# Side-chain changes in an antibody Fv designed against a halobacterial DUF7344 protein

The target is a DUF7344 domain-containing protein from Halobacteria.

Target sequence: MTTETSNAESRTGTDSLPANTIFELLLDDQRRDALQYLSGKVGAVALEDLVAQVALRDGEASGTRVDAITAGFRHNHLPKLIDAAVVRYDTDAGTVERRPEAAALDPFLQLARRYEP

Starting Fv, with VH and VL each numbered sequentially: VH: EVQLQESGPSLVKPSQTLSLTCSVTGDSVSSGYWSWIRKFPGNKLEYMGYILSSGNTFYHPSLKSRISITRDTSKNQYYLQLNSVTTEDTATYYCASGGGIVWGAGTTVTVSS VL: DIVLTQSPATLSVTPGDSVSLSCRASQSIQDYLHWYQQKSHESPRLLIKYASERMSGIPSRFSGSGSGTDFTLSINSVETEDFGMYFCQQQASTPYTFGGGTKLEIK

In silico complex, binder last:
Amino acid sequence: MTTETSNAESRTGTDSLPANTIFELLLDDQRRDALQYLSGKVGAVALEDLVAQVALRDGEASGTRVDAITAGFRHNHLPKLIDAAVVRYDTDAGTVERRPEAAALDPFLQLARRYEP
Amino acid sequence: EVQLQESGPSLVKPSQTLSLTCSVTGDSVSSGYWSWIRKFPGNKLEYMGYILSSGNTFYHPSLKSRISITRDTSKNQYYLQLNSVTTEDTATYYCASGGGIVWGAGTTVTVSS
Amino acid sequence: DIVLTQSPATLSVTPGDSVSLSCRASQSIQDYLHWYQQKSHESPRLLIKYASERMSGIPSRFSGSGSGTDFTLSINSVETEDFGMYFCQQQASTPYTFGGGTKLEIK
Repeated sequence: MTTETSNAESRTGTDSLPANTIFELLLDDQRRDALQYLSGKVGAVALEDLVAQVALRDGEASGTRVDAITAGFRHNHLPKLIDAAVVRYDTDAGTVERRPEAAALDPFLQLARRYEP
Repeated sequence: EVQLQESGPSLVKPSQTLSLTCSVTGDSVSSGYWSWIRKFPGNKLEYMGYILSSGNTFYHPSLKSRISITRDTSKNQYYLQLNSVTTEDTATYYCASGGGIVWGAGTTVTVSS
Repeated sequence: DIVLTQSPATLSVTPGDSVSLSCRASQSIQDYLHWYQQKSHESPRLLIKYASERMSGIPSRFSGSGSGTDFTLSINSVETEDFGMYFCQQQASTPYTFGGGTKLEIK
């Protein structure tokens, strides 16, 4: 359907991430925890540091739990975040850095925290 | 249940190297991350650094030239080495899982002539 | 480095009193603030993670609140086993740092 009214909020804001992309990224607790951690950082962080904080927030961070979360990030979460262009990953350094486009997520992350236990 | 136990000398002379061992039971040092933290006289705590499951380390910038954290996965132990100690390194040294989830009992090290 | 300033340095109270301990960060640390208890001759114990999440086995009289730069640990109806040192720690940015501590002592 042709309509100039489609998604006016996306067009009038300074941020360009589609709403469905935002919600898909934020459906997973561990992706939200990772994005929150990265939002407070200047520059890149080691993936292992990021996962350590996600694991601590999720539970008591046993070594087995940390390993499972690491695998989930390497195989699922990190690819989704890279594909959405909200983070960059340096495979040589093993580091993750938040891209400027991720700022569009910040209001949603702040709101989601009000509803977390 | 994760348990940590520090071992090593209680007295070290200035300019020598302080070497401590943390023995871990109930979890593997090859998973997660493992820290060294010290408490000075007067109740001041300092986070010295940690070793990650990858073997990569983080060190407090003030210690970076003197500190080494290593591990032996076959013994399920990790280690602190602090070179060129001074009396200002006198403290109780703790090993800890993660950023401080479970702590060892602590070992007091005095640096004195 | 992020500086954490704890106040007061000492709280003198009677068992049964309710108290609040303050931790202020030199810059925003979001909710990456943890609280530890250390009794005499014991190792520190993690009480509260992420400003408000009580660790398993910690009595419900302990609670934490705050976000950003201002954080509070509250103890409702202090018991005799609660006397000791309390430290806050930030893990928002390396190097991770601790506050100077608050001593909770019997009046």

All structures and binding effects described here are computational estimates that only experiments could confirm.

## Trial 1. VL Tyr50Arg

The predicted effect of VL Tyr50Arg, in CDR-L2, is strongly negative. The tyrosine lies against Leu56 and Arg57 on a target helix and hydrogen-bonds to Gln53 and the helix backbone. With arginine, no reliable binding pose emerges. Losing the ring probably removes important packing, and a positive charge beside Arg57 may add repulsion. The starting sequence remains the working design.

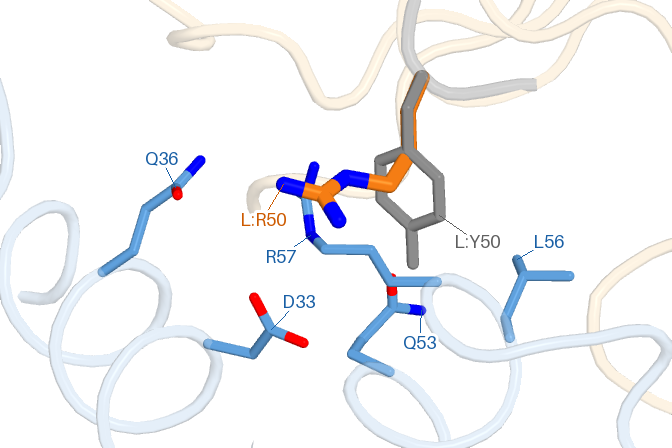
VL Tyr50Arg superimposed on the earlier pose, with the old side chain gray, the new one orange and target residues including Gln53, Leu56 and Arg57 blue. In every panel, a dashed line is a polar contact in that particular model; the text counts only contacts that most of the models share.

## Trial 2. VH Phe58Lys

VH Phe58Lys, in CDR-H2, has a positive predicted effect. The phenylalanine makes no lasting contact with the target, whereas the lysine forms a salt bridge with target Asp49. A long, positively charged side chain appears well suited to reaching this acidic patch, and Lys58 joins the working design.

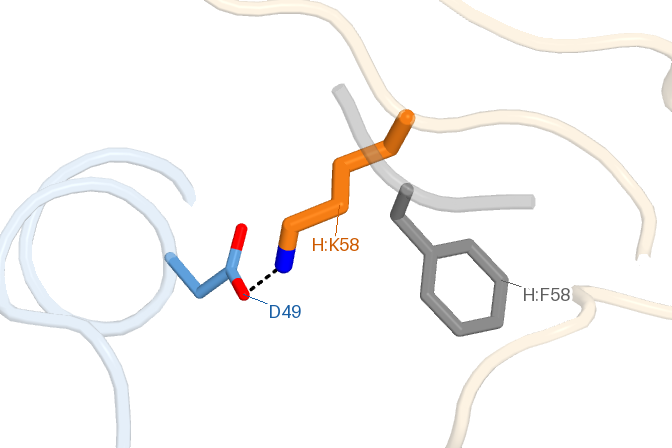
VH Phe58Lys with target Asp49.

## Trial 3. VH Asp27Leu and VH Asn56Lys

Together, VH Asp27Leu and VH Asn56Lys have a strongly negative predicted effect. In the working design, Asp27 of CDR-H1 hydrogen-bonds to the backbone of target Gly63, and Asn56 of CDR-H2 to target Glu48. The variant cannot be placed on the target with confidence. A leucine side chain cannot replace the aspartate's bond, but either change could be responsible, and neither is kept.

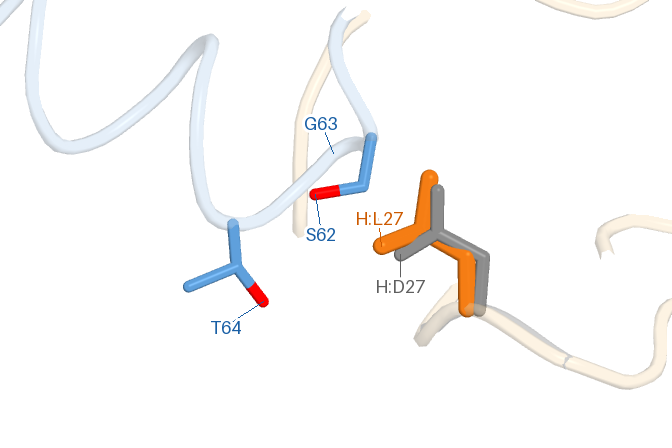
VH Asp27Leu superimposed on the earlier pose, near target Ser62, Gly63 and Thr64.

## Trial 4. VL Ala92Asp

For VL Ala92Asp, in CDR-L3, the predicted effect is positive. The alanine's backbone already hydrogen-bonds to Lys41 in a target loop. Aspartate preserves that bond and adds a salt bridge to the same lysine, while VL Lys49 gains a bond to the backbone of target Arg57. The new charge pair is the likely benefit, and Asp92 is carried forward alongside VH Lys58.

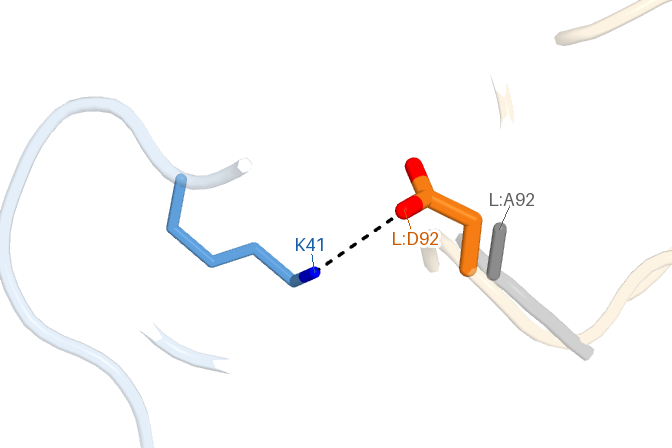
VL Ala92Asp with target Lys41.

## Trial 5. VH Gly32Ile and VL Tyr50Asp

Combining VH Gly32Ile with VL Tyr50Asp gives a strongly negative predicted effect. The backbone of Gly32, in CDR-H1, normally hydrogen-bonds to target Asp67, while Tyr50 covers target Leu56 and Arg57. No dependable pose is found after the changes. Isoleucine may crowd a close backbone approach, and aspartate lacks the ring's packing surface, but their contributions cannot be separated. Both are discarded.

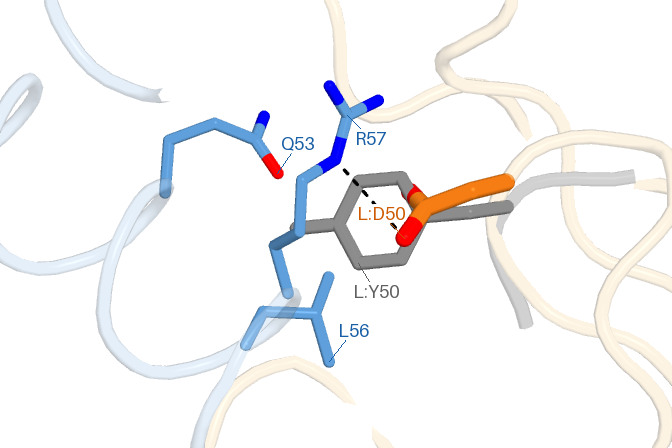
VL Tyr50Asp with target Gln53, Leu56 and Arg57.

## Trial 6. VL Tyr32Phe and VL Tyr50Asn

The predicted effect of VL Tyr32Phe with VL Tyr50Asn is strongly negative. In CDR-L1, phenylalanine still packs against target Tyr37 and Gln53 and also meets Gln36 and Arg57, but it lacks the hydroxyl to bond with the Tyr37 backbone. Asn50 packs and hydrogen-bonds with Arg57 but gives up Gln53 and Leu56, and VL Gln91 rearranges against those same target residues. Either loss may matter, and the working design retains both tyrosines.

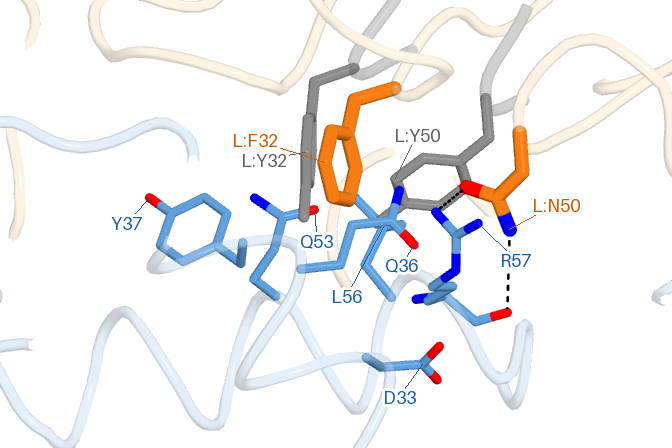
VL Tyr32Phe and Tyr50Asn with target residues including Tyr37, Gln53, Leu56 and Arg57.

## Trial 7. VH Gly32Lys

VH Gly32Lys has a strongly negative predicted effect. The glycine's backbone bond to target Asp67 disappears, and the lysine only grazes target Val66. Its neighbours are disturbed too: VH Asp27 loses target Ser62 and Gly63, and VH Ser31 shifts its packing from Gly63 to Arg65. Although a nearby aspartate might seem to invite lysine, the loop apparently has little room for a large side chain here. Glycine stays.

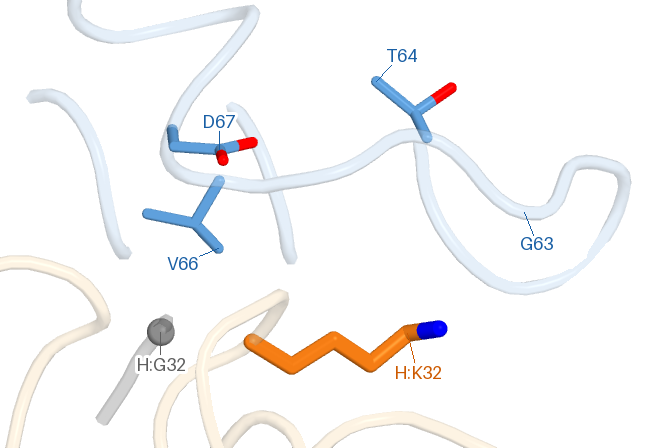
VH Gly32Lys with target Gly63, Thr64, Val66 and Asp67.

## Trial 8. VL Tyr96Glu

With VL Tyr96Glu, in CDR-L3, the predicted effect is strongly negative. The tyrosine only brushes target Gln53, and the glutamate makes no persistent contact, so direct interactions explain little of the result. This position commonly lies where VH meets VL, and its ring may support the shape of the binding site. The change is dropped.

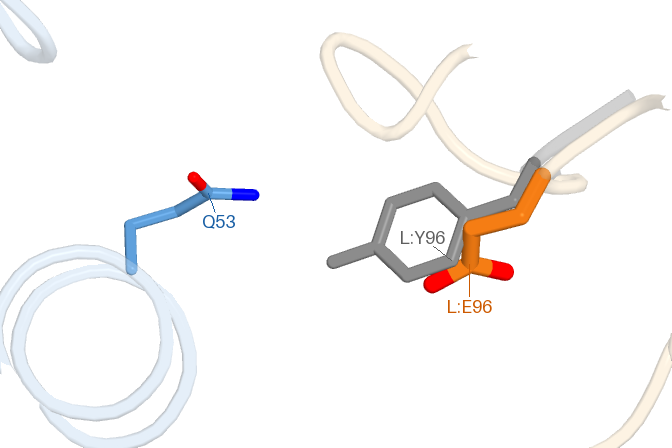
VL Tyr96Glu with target Gln53.

## Trial 9. VL Asp31Asn

The change VL Asp31Asn, in CDR-L1, produces a strongly negative predicted effect. Aspartate hydrogen-bonds to target Gln36 and forms a salt bridge with target Arg57, whereas the asparagine variant has no reliable pose. Because these side chains are nearly the same size, the negative charge is probably what matters. Asp31 is retained.

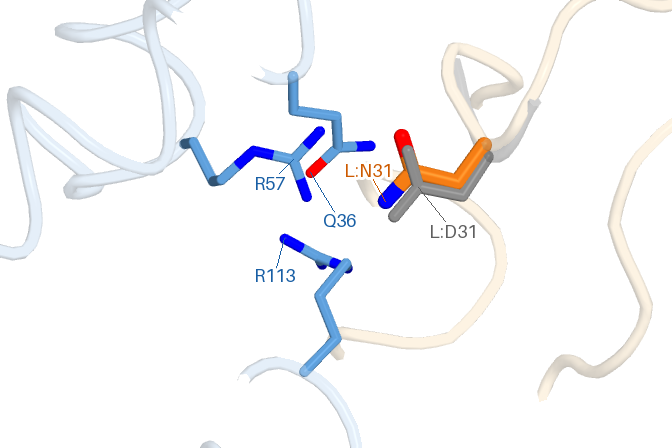
VL Asp31Asn superimposed on the earlier pose, near target Gln36, Arg57 and Arg113.

## Trial 10. VL Tyr96Arg

VL Tyr96Arg yields a strongly negative predicted effect. A marginal contact with target Gln53 becomes an equally marginal one with Ala52. Nearby hydrogen bonds are reshuffled: VL Asp31 loses target Gln36 and VL Tyr50 loses the Arg57 backbone, while VL Gln30, Gln91 and Asp92 make new bonds. The poor result with either charge suggests a structural role for the tyrosine, which remains in place.

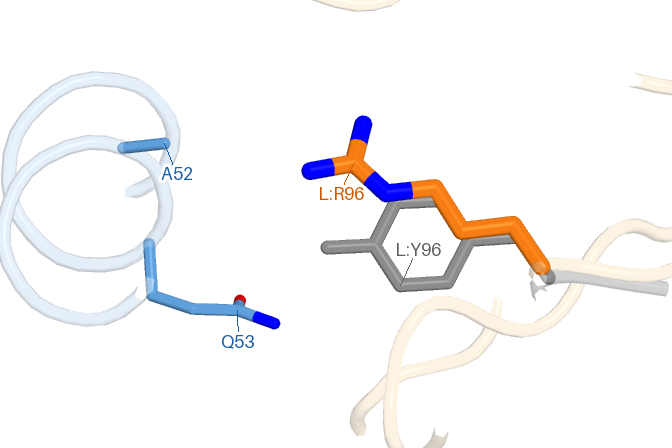
VL Tyr96Arg with target Ala52 and Gln53.

## Trial 11. VH Leu52His and VH Asn56Tyr

The predicted effect of VH Leu52His and VH Asn56Tyr, both in CDR-H2, is positive. Histidine rests against target Glu48, as leucine did. Tyrosine trades the asparagine's bond to Glu48 for packing across target Ala46, Glu48 and Asp49 and a hydrogen bond to Asp49. Farther away, VL Met55 gains contact with target Glu60 and VH Ile101 loses Ala61. Broader coverage of the acidic patch is a plausible explanation, although neither change is tested alone. Both enter the working design.

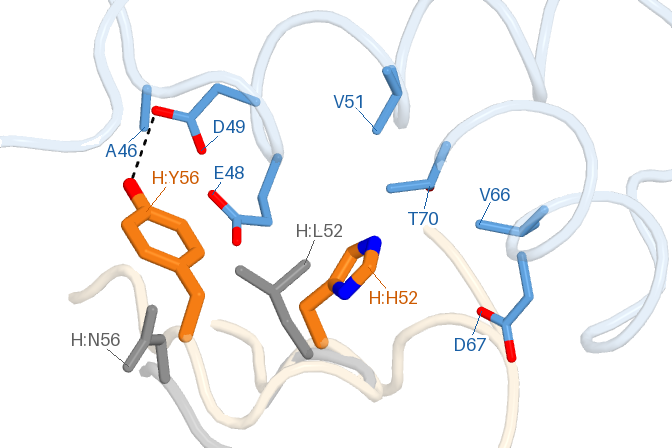
VH Asn56Tyr and Leu52His with target residues including Ala46, Glu48 and Asp49.

## Trial 12. VL Tyr32His

For VL Tyr32His, the predicted effect is negative. Tyrosine packs against target Gln36, Tyr37 and Gln53 and hydrogen-bonds to the Tyr37 backbone. Histidine keeps only the packing with Tyr37. The smaller ring seems unable to span this surface or reach the backbone, and it is not adopted.

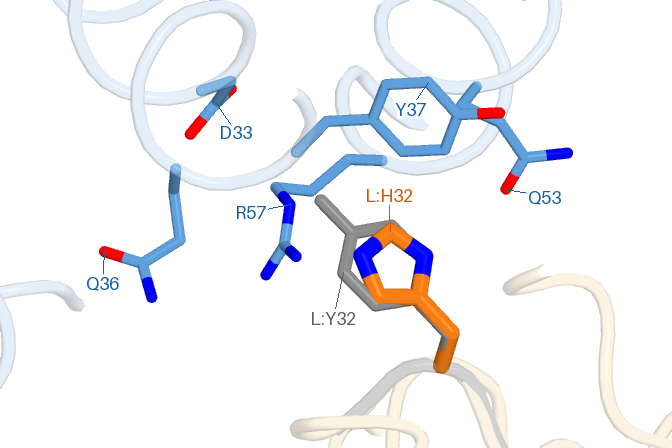
VL Tyr32His with target residues including Gln36, Tyr37 and Gln53.

## Trial 13. VL Tyr50Lys

A strongly negative predicted effect follows VL Tyr50Lys. The tyrosine's contacts with target Gln53, Leu56 and Arg57 give way to a faint contact with Asp33, and VL Asp31 loses its salt bridge to Arg57. Every replacement tried here, whether basic, acidic or neutral, removes the aromatic ring, which points to its fit against the helix as the common factor. Tyr50 is kept.

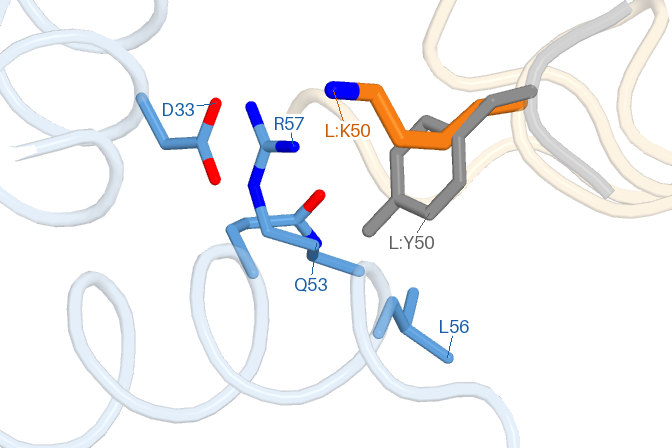
VL Tyr50Lys with target Asp33, Gln53, Leu56 and Arg57.

## Trial 14. VH Tyr50Leu

In CDR-H2, VH Tyr50Leu has an essentially neutral predicted effect. This tyrosine hydrogen-bonds to the side chain of target Asp49 and to the backbone of Glu48 and Asp49, whereas leucine makes no stable contact. VH Tyr33 gains packing against target Val66, and VL Met55 loses Glu60. The lost bonds may be dispensable because VH Tyr56 and Lys58 also engage Asp49. The working design is unchanged.

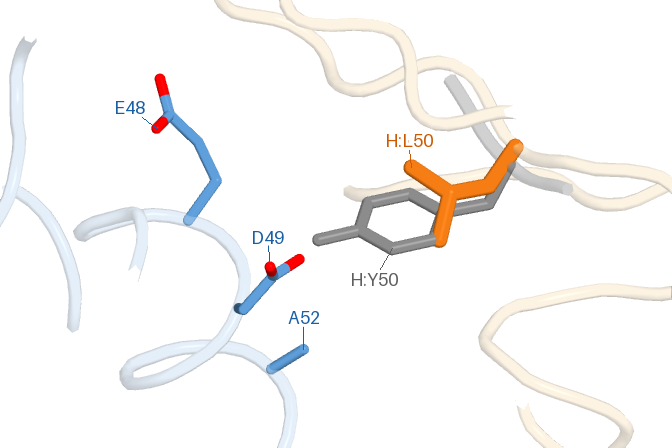
VH Tyr50Leu with target Glu48, Asp49 and Ala52.

## Trial 15. VL Gln30Trp and VL Ser56Gly

Made together, VL Gln30Trp and VL Ser56Gly have a negative predicted effect. In CDR-L1, the glutamine's hydrogen bond to the backbone of target Gln36 is replaced by glancing tryptophan contacts with Ser39, Gly40 and Gln110. Position 56 only skims target Glu60 as either serine or glycine. The lost bond may be the cost, but greater flexibility from the glycine cannot be excluded. Neither change is carried forward.

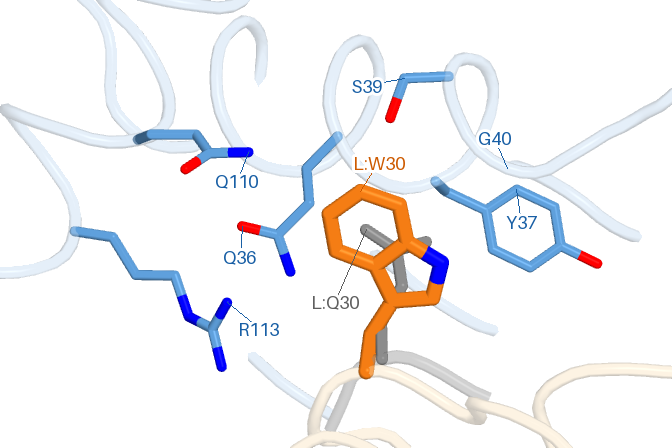
VL Gln30Trp with target residues including Gln36, Ser39, Gly40 and Gln110.

## Trial 16. VH Ser53Glu and VH Ile101Val

The predicted effect of VH Ser53Glu with VH Ile101Val is roughly neutral. In CDR-H2, the serine's hydrogen bond to target Asp67 gives way to a glutamate pressed against that like charge, and VH Ser31 and Gly32 also lose their bonds to Asp67. In CDR-H3, valine contacts target Glu60 where isoleucine met Leu56. The contacts do not explain why these losses cost so little, and the changes might offset each other. The working design stands.

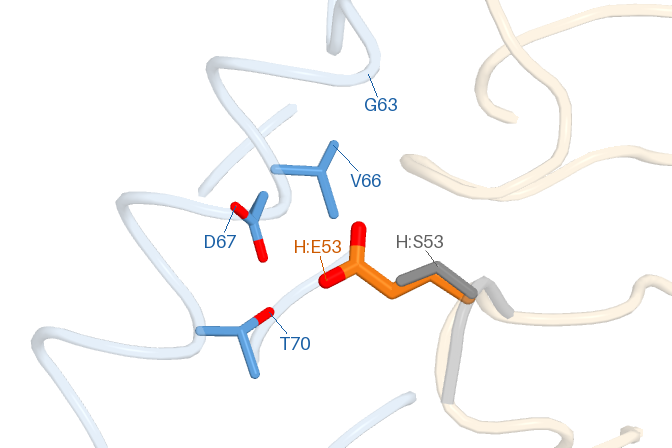
VH Ser53Glu with target Gly63, Val66, Asp67 and Thr70.

## Trial 17. VH Tyr33Trp

VH Tyr33Trp, in CDR-H1, is about neutral in its predicted effect. The larger ring extends the packing from target Ala52 to Leu56 and Val66, but VL His34 loses its own contact with Leu56. Hydrophobic contact may therefore be redistributed with little net gain, and Tyr33 is retained.

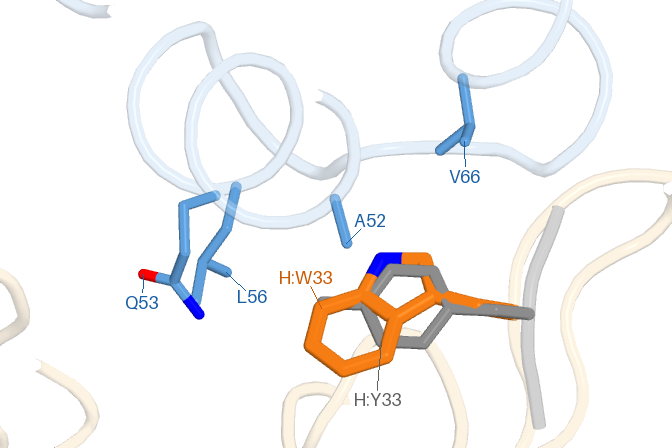
VH Tyr33Trp with target Ala52, Gln53, Leu56 and Val66.

## The resulting design and the target's preferences

The best design is the one reached in trial 11, carrying VH Leu52His, Asn56Tyr and Phe58Lys together with VL Ala92Asp. Its predicted effect on binding relative to the start is strongly positive, and its interface is modelled with confidence.

Final sequence: VH: EVQLQESGPSLVKPSQTLSLTCSVTGDSVSSGYWSWIRKFPGNKLEYMGYIHSSGYTKYHPSLKSRISITRDTSKNQYYLQLNSVTTEDTATYYCASGGGIVWGAGTTVTVSS VL: DIVLTQSPATLSVTPGDSVSLSCRASQSIQDYLHWYQQKSHESPRLLIKYASERMSGIPSRFSGSGSGTDFTLSINSVETEDFGMYFCQQQDSTPYTFGGGTKLEIK

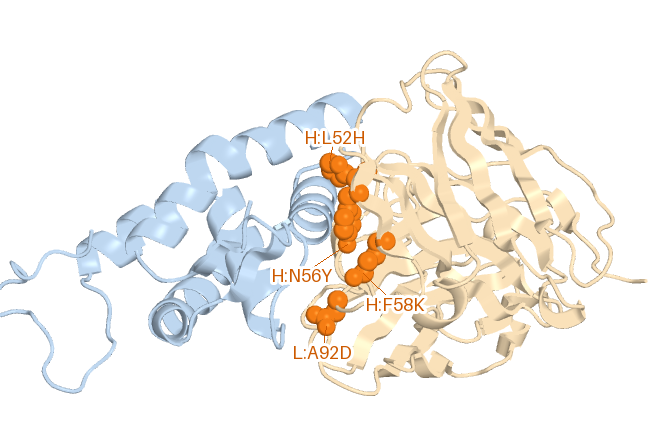
The whole final complex, with the target pale blue, the binder pale orange and side chains that differ from the start as orange spheres.

The predictions favor a VL surface that combines aromatic rings with well-placed negative charges. Tyrosine at VL 50 covers target Gln53, Leu56 and Arg57, and tyrosine at VL 32 spans Gln36, Tyr37 and Gln53. Aspartates at VL 31 and 92 pair with target Arg57 and Lys41, respectively. Tyrosine is also preferred at VL 96, despite its slight contact with the target.

On the VH side, the target's acidic Glu48 and Asp49 favor lysine at VH 58 and, as a pair, histidine at VH 52 and tyrosine at VH 56. Glycine at VH 32 lets the backbone approach target Gly63 and Asp67. There is more latitude at VH 33, which accepts tryptophan, and VH 50, which accepts leucine, though neither offers a gain.

The changes to avoid, according to the predictions, are removing the ring at VL 50, shrinking the one at VL 32, neutralizing VL 31, charging VL 96 and adding bulk at VH 32. They favor preserving these positions and adding complementary contacts where a side chain is near the target but underused.